Substitutions in a nanobody against a DUF4911 protein

The target was a bacterial DUF4911 domain-containing protein.

Target sequence: MVTYELVIDEPDIWFVQSVLDTADHICMVDKTTMAGPKGHMKVMLSEEAEEDFVYLVKKLWQSSSFTYGRI

Starting nanobody sequence: QVQLVESGGGLVQAGDSLRLSCAASGRTSGIATMAWFRQAPGKEREFVAAIKWIDGSTYYADSVRGRFTISKDNAKNTVNLRMNSLKSEDTAIYYCAAAGFYDTRYIYTADDYHYWGQGTQVTVSS

Structure prediction before any mutation:
Amino acid sequence: MVTYELVIDEPDIWFVQSVLDTADHICMVDKTTMAGPKGHMKVMLSEEAEEDFVYLVKKLWQSSSFTYGRI
Amino acid sequence: QVQLVESGGGLVQAGDSLRLSCAASGRTSGIATMAWFRQAPGKEREFVAAIKWIDGSTYYADSVRGRFTISKDNAKNTVNLRMNSLKSEDTAIYYCAAAGFYDTRYIYTADDYHYWGQGTQVTVSS
């Protein structure tokens, strides 16, 4: 089990959430905690799905502003 | 959308120093890592140096370690590469790159970076 954190500007959270929710065969959004103008979204996935998840996140990053990393 | 603009390239002599700058503009809040890559004629792009935005950690290719220094200016969203003791083999087009990842695992591979500048030429004559 692998956990990623995405740190997302508030206006983009809904879009990132909706994309990751659609990809429920790859990952599951655990929770998002707000810290000022940023949401800290925790995303859980299997080790087997990590490569697909990173590919998805790199594509998503082209249309939304966020940073990401494995925690 | 992020735009990266490099500056500071030029023609110098071996042993000289040169300072490159890369200014980021647009939606820069998504940038976690910035890097310099270079490409010499007939060669593949190669990693030079990177800096992680949040903690300032720096990473260098072995060929430049001890001679080049990467630094950042948070207020200006700018990354600098100070190049000391330049050699002819440092001749290349230097590219600035940016990415949203803060994992060290992705730092060294050009394909993991999504925004690129147009490049600035550095030529080191003997």

Every structure and binding effect described here was computed, and none was measured.

The first mutant carried Ser29→Tyr in the binder's CDR1 loop, where serine had formed a hydrogen bond with target Asp9. It was predicted to weaken binding relative to the starting design, which remained the reference, meaning the best design so far. The mutant could not be placed reliably on the target, so it is only a guess that the bulky ring fitted poorly where a short polar group had been.

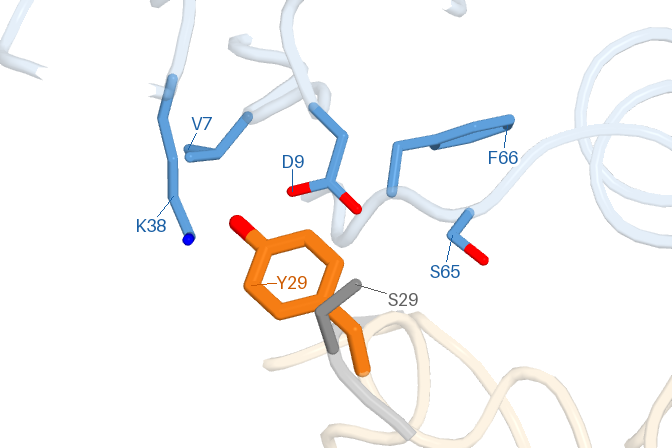
Ser29→Tyr near target Asp9, Lys38 and Ser65, with the old side chain in gray, the new one in orange and target residues in blue. The close-ups each come from a single predicted structure, whose polar contacts are dashed; the text goes by what most predictions agree on, which may be fewer bonds.

Phe101→Tyr added a hydroxyl to a ring in the binder's CDR3 loop that had rested against target Tyr68. The substitution was expected to hurt and was dropped. No dependable model of the complex emerged to explain why, although a hydroxyl can be costly if it is buried without a partner.

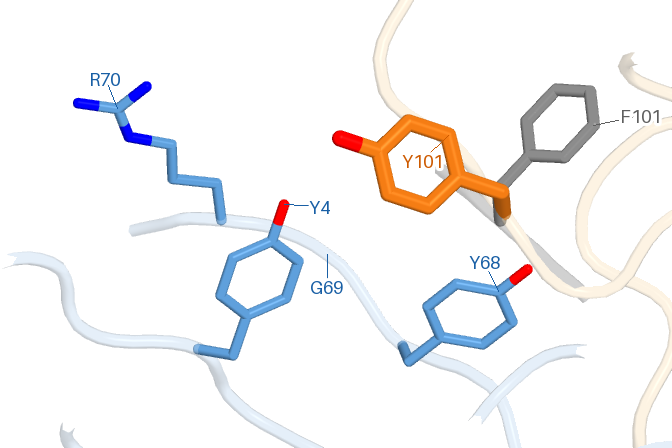
Phe101→Tyr with target Tyr4, Tyr68, Gly69 and Arg70.

His114→Val replaced a CDR3 histidine that had lain against target Lys58, Trp61 and Gln62 and hydrogen-bonded to that glutamine. This mutant was predicted to strengthen binding and became the reference. Valine touched the same residues without the hydrogen bond, and neighbouring binder Tyr115 now met target Gln62 and bonded to its backbone. Hydrogen bonds were lost from binder Tyr102 to the target Glu5 backbone and from binder Arg105 to target Tyr4. A compact hydrophobic group probably suited the tryptophan ring and the carbon stretches of lysine and glutamine well enough to outweigh these losses.

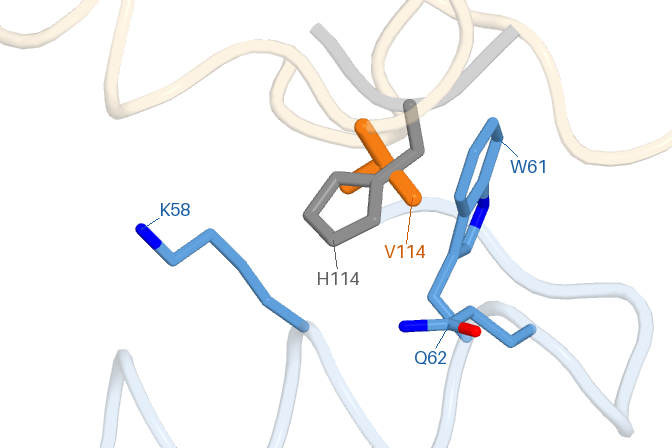
His114→Val beside target Lys58, Trp61 and Gln62.

With Val114 in place, Asp103→Glu lengthened a CDR3 residue that had hydrogen-bonded to the backbone of target Arg70. Weaker binding was predicted, so aspartate stayed. Glutamate kept the bond and added contact with target Gly69 and Arg70, which left the result unexplained. One possibility is that the longer, more flexible chain cost more to hold still.

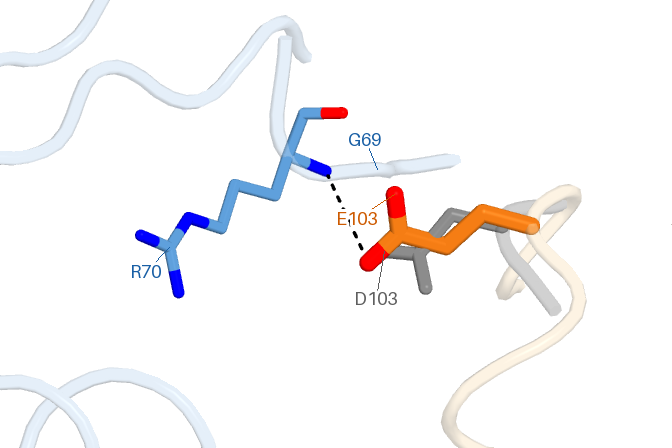
Asp103→Glu next to target Gly69 and Arg70.

In CDR1, Ala32→Gln put a longer, polar side chain where a methyl group had touched target Thr67. The change was expected to hurt and was not kept. Glutamine met the same threonine and formed no new hydrogen bond, so its amide may have given up water for nothing in return.

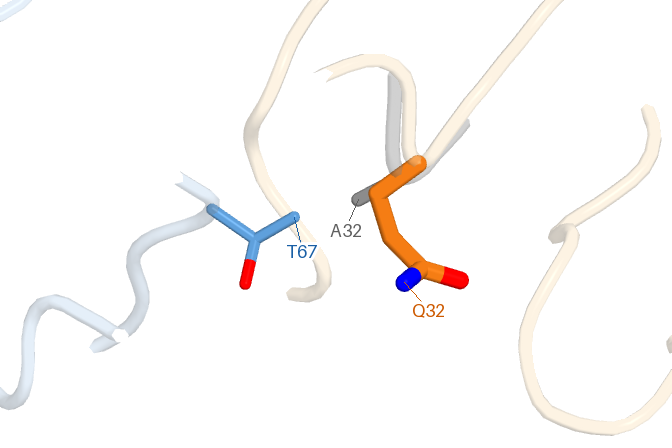
Ala32→Gln with target Thr67.

Tyr102→Arg altered a CDR3 residue that had hydrogen-bonded to target Glu5, lain along target Thr67, Tyr68 and Gly69, and paired its backbone with that of Tyr68. The mutant was predicted to strengthen binding greatly, and His114→Val + Tyr102→Arg became the reference. Arginine preserved the packing and backbone pairing, formed a salt bridge with Glu5, and hydrogen-bonded to the Thr67 side chain and the backbones of Glu5 and Thr67. Elsewhere, binder Arg105 regained its bond to target Tyr4, while binder Arg27 and Ser29 lost contacts with target Ser65. The gain probably arose because arginine could lie along the strand as the ring had, while offering a positive, hydrogen-donating tip to the acid and nearby oxygens.

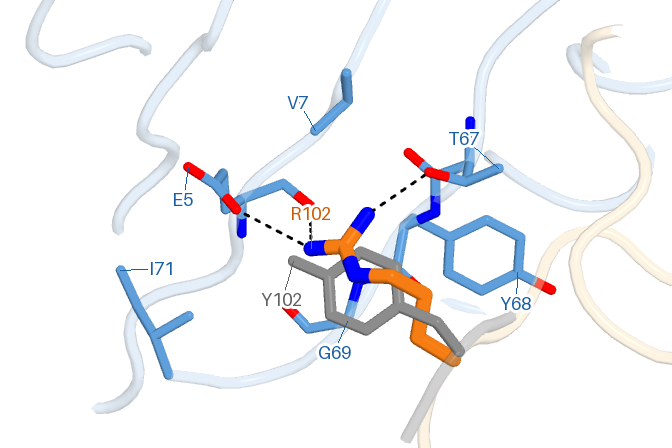
Tyr102→Arg among target Glu5, Thr67, Tyr68 and Gly69.

Gly100→His introduced a side chain at a CDR3 position whose backbone had hydrogen-bonded to the backbone of target Tyr68. It was expected to hurt badly, and the reference stood. Histidine kept that bond and pressed against target Trp61, Phe66 and Tyr68. However, binder Gly30 lost its bond to Trp61, and binder Val114 and Tyr115 lost contacts with target Gln62. The ring seems to have acted as a wedge, making its own contacts at the expense of the surrounding fit.

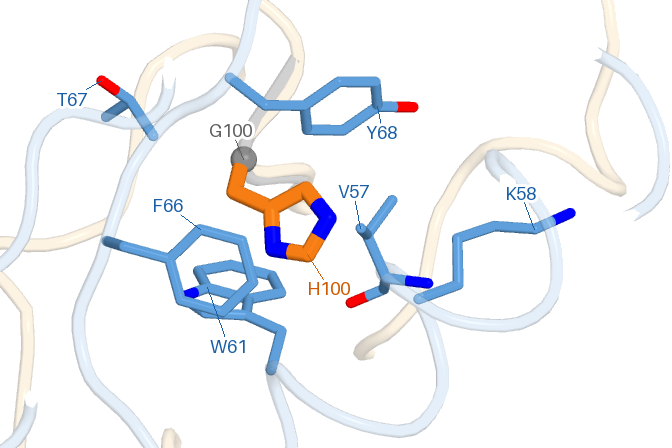
Gly100→His with target Trp61, Phe66 and Tyr68.

Arg27→Tyr exchanged a CDR1 arginine that had formed a salt bridge with target Asp12 and a hydrogen bond to the backbone of target Ser63. The substitution was predicted to weaken binding and was set aside. Tyrosine only grazed target Ser65. Binder Ser29 gained a bond to that serine and binder Arg105 came against target Arg70, but these apparently did not repay the loss of the charge pair and backbone bond.

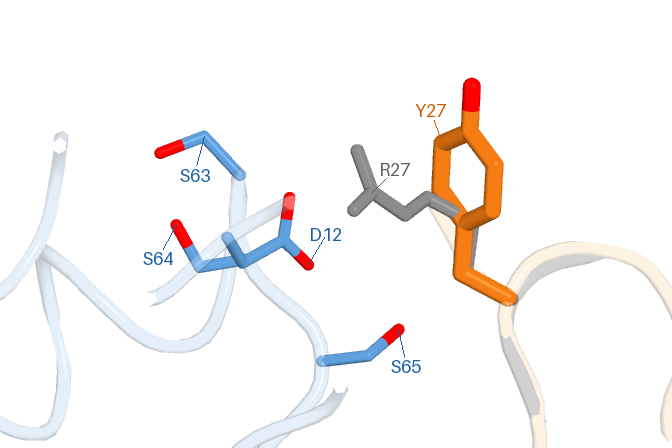
Arg27→Tyr near target Asp12, Ser63, Ser64 and Ser65.

Gly100→Leu placed a hydrophobic side chain on the binder glycine that paired with the target Tyr68 backbone. Much weaker binding was predicted, and glycine was retained. The mutant had no trustworthy bound structure, but crowding would account for both this result and the one with histidine.

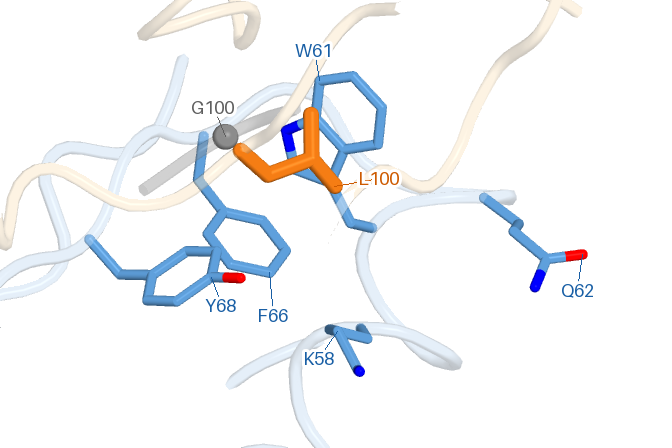
Gly100→Leu laid onto the reference pose, with target Trp61, Phe66 and Tyr68.

Val114→Ser put a small polar group where the binder's valine had nestled against target Lys58, Trp61 and Gln62. This was expected to hurt severely, so valine stayed. Serine's contacts could not be established. Since valine ranked above both histidine and serine, the patch appeared to prefer a nonpolar side chain of modest size.

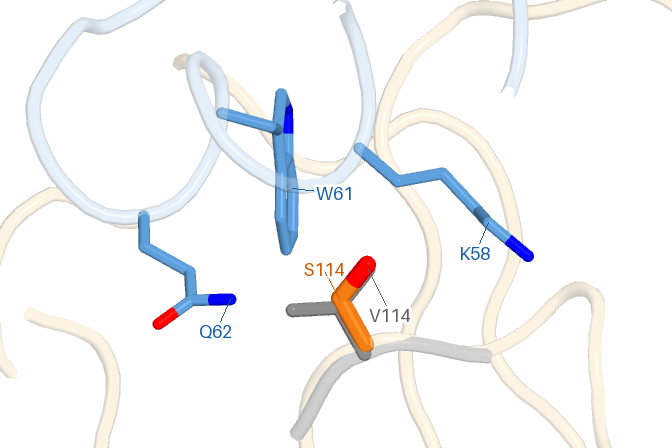
Val114→Ser overlaid on the reference pose beside target Lys58, Trp61 and Gln62.

Asp112→Tyr swapped an aromatic ring for the CDR3 acid that had formed a salt bridge with target Lys58. The mutant was predicted to weaken binding sharply and was discarded. Its position on the target was uncertain, so the effects of lost charge and added bulk could not be separated.

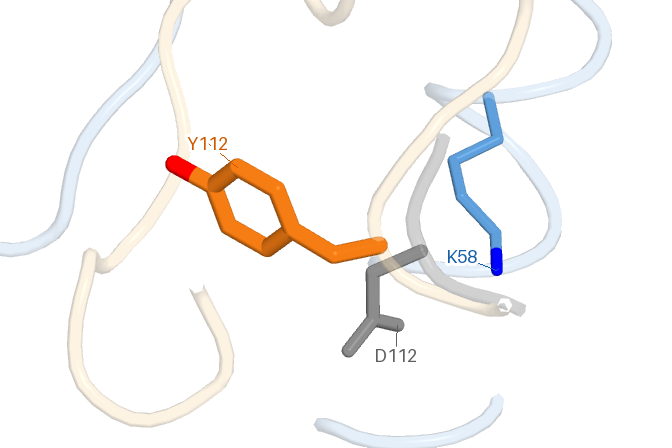
Asp112→Tyr laid onto the reference pose near target Lys58.

Asp112→Ser replaced the same partner of target Lys58 with a small, neutral, polar residue. It too was expected to hurt greatly, leaving the reference unchanged. Again there was no reliable model of the complex, but bulk alone could not explain both results.

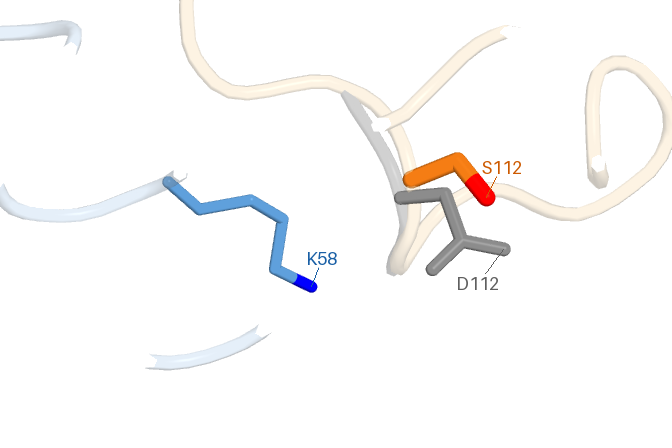
Asp112→Ser superimposed on the reference pose, with target Lys58.

Asp112→Ala cut the binder side chain that paired with target Lys58 back to a methyl group. Predicted binding was about the same, and the reference kept aspartate. Alanine only brushed the lysine, while binder Tyr106 gained contact with target Val54. The salt bridge therefore seemed dispensable, and its loss could not by itself explain the tyrosine and serine results.

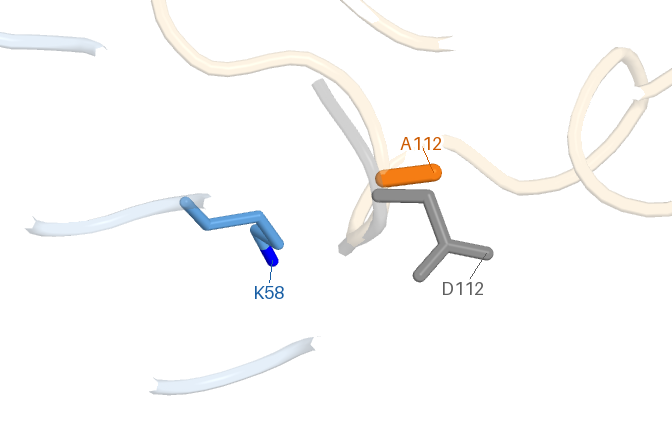
Asp112→Ala beside target Lys58.

Gly30→Ser added a small side chain in CDR1, where the glycine backbone had hydrogen-bonded to target Trp61. The substitution was predicted to weaken binding substantially and was not carried forward. Serine kept the bond and touched target Trp61, Ser65 and Phe66. Meanwhile, binder Ser29 lost its bond to target Asp9, and binder Arg102 lost its bonds to target Thr67. Even this small addition may have shifted how both loops sat.

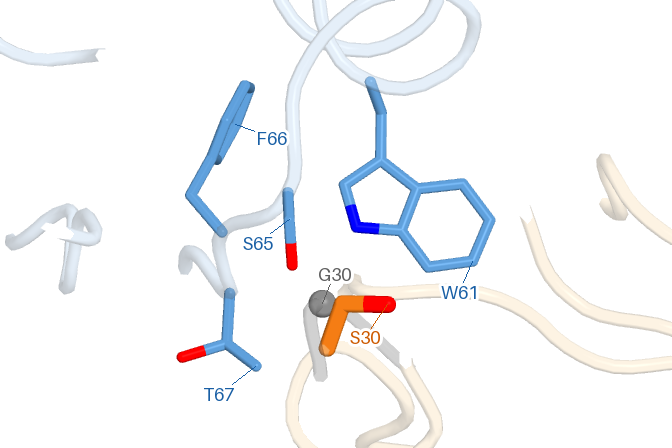
Gly30→Ser among target Trp61, Ser65, Phe66 and Thr67.

Tyr115→Phe removed the hydroxyl from a CDR3 residue that had leaned on target Trp61 and Gln62 and hydrogen-bonded to the Gln62 backbone. The change was expected to help, and it joined Val114 and Arg102 in the reference. Phenylalanine kept the ring contacts without the bond. Binder Ser29 and the Gly30 backbone gained hydrogen bonds to target Ser65, while binder Arg105 lost its bond to target Tyr4. The ring was probably the useful part, and removing the hydroxyl may have let CDR1 settle more favorably.

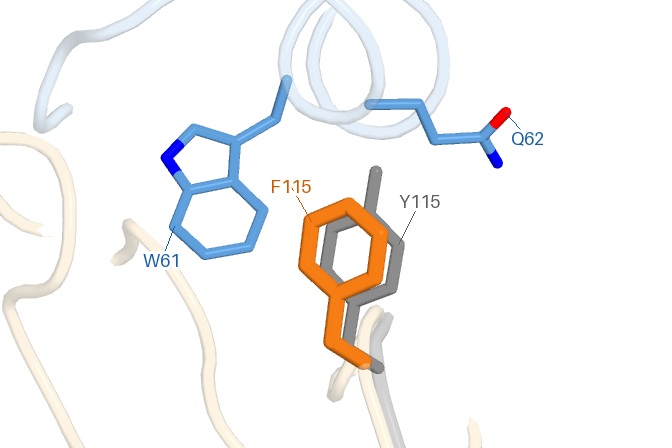
Tyr115→Phe with target Trp61 and Gln62.

Gly30→Glu brought an acid to the CDR1 position whose backbone now bonded to target Trp61 and Ser65. A large loss in binding was predicted, and glycine stayed. Glutamate kept the Trp61 bond, touched target Ser65 and Phe66, and formed a salt bridge with target Lys38, but it sat close to the like charge of target Asp9. Binder Arg27 gained contact with target Ser64 but lost its salt bridge to Asp12, and binder Ser29 lost its bonds to Asp9 and Ser65. Repulsion may have contributed, though neutral serine had also fared badly, suggesting that a side chain here disturbed the loop.

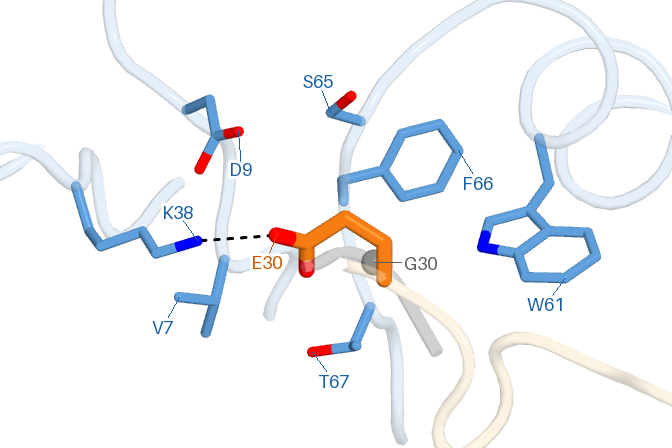
Gly30→Glu near target Asp9, Lys38, Trp61, Ser65 and Phe66.

Asp112→His set an imidazole ring in place of the binder acid paired with target Lys58. It was expected to make little difference, so the reference was kept. Histidine made only glancing contact with target Val54 and Lys58, and binder Arg105 recovered its bond to target Tyr4. The contacts did not reveal why alanine and histidine were tolerated when serine and tyrosine were not.

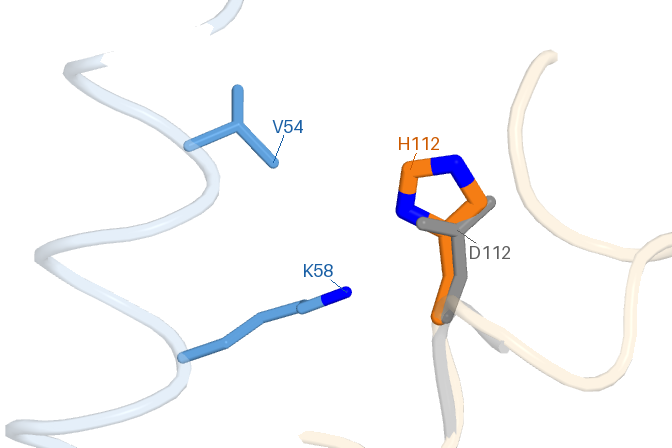
Asp112→His with target Val54 and Lys58.

Gly100→Thr added a small branched side chain where the binder backbone paired with target Tyr68. It was predicted to weaken binding greatly and was rejected. No reliable bound arrangement was found. Aromatic, aliphatic and small polar replacements had all fared badly, pointing to a lack of room or to a backbone shape that glycine adopts most easily.

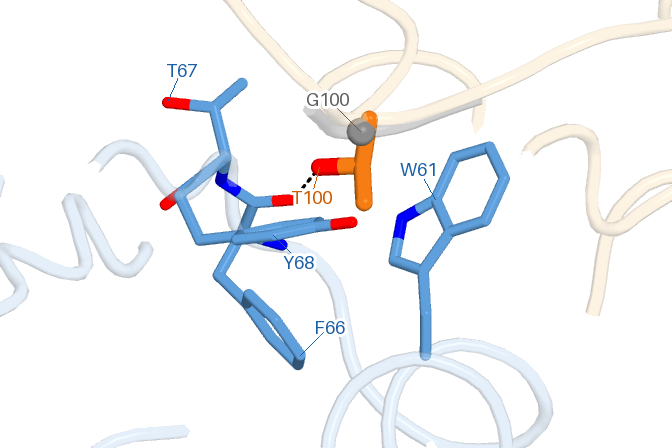
Gly100→Thr near target Trp61, Phe66, Thr67 and Tyr68.

The best design overall was His114→Val + Tyr102→Arg + Tyr115→Phe. It was predicted to bind far better than the starting nanobody, and its interface was modelled with confidence.

Final sequence: QVQLVESGGGLVQAGDSLRLSCAASGRTSGIATMAWFRQAPGKEREFVAAIKWIDGSTYYADSVRGRFTISKDNAKNTVNLRMNSLKSEDTAIYYCAAAGFRDTRYIYTADDYVFWGQGTQVTVSS

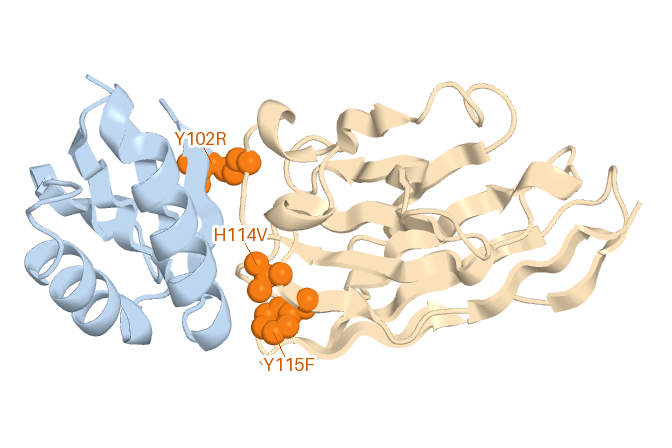
The whole final complex, with the target in pale blue, the binder in pale orange and the side chains that differ from the start as orange spheres.

The predictions favored a binder whose CDR3 backbone paired with target Tyr68 through positions 100 and 102, with glycine at 100 and an arginine at 102 reaching target Glu5 and Thr67. Against the target helix bearing Lys58, Trp61 and Gln62, they favored nonpolar side chains: a compact valine at binder position 114 and a phenylalanine ring at 115. In CDR1, they preferred Arg27 opposite target Asp12, a small Ser29 bonded to target Asp9 and Ser65, and glycine at 30.

The changes to avoid in the binder were, above all, side chains at 30 or 100 and a small polar residue at 114, followed by enlargement of Ala32, Phe101 or Asp103. Position 112 accepted aspartate, alanine or histidine, but not serine or tyrosine. Extra contacts at a substituted residue often came with weaker predicted binding, especially when they displaced contacts elsewhere in the loops.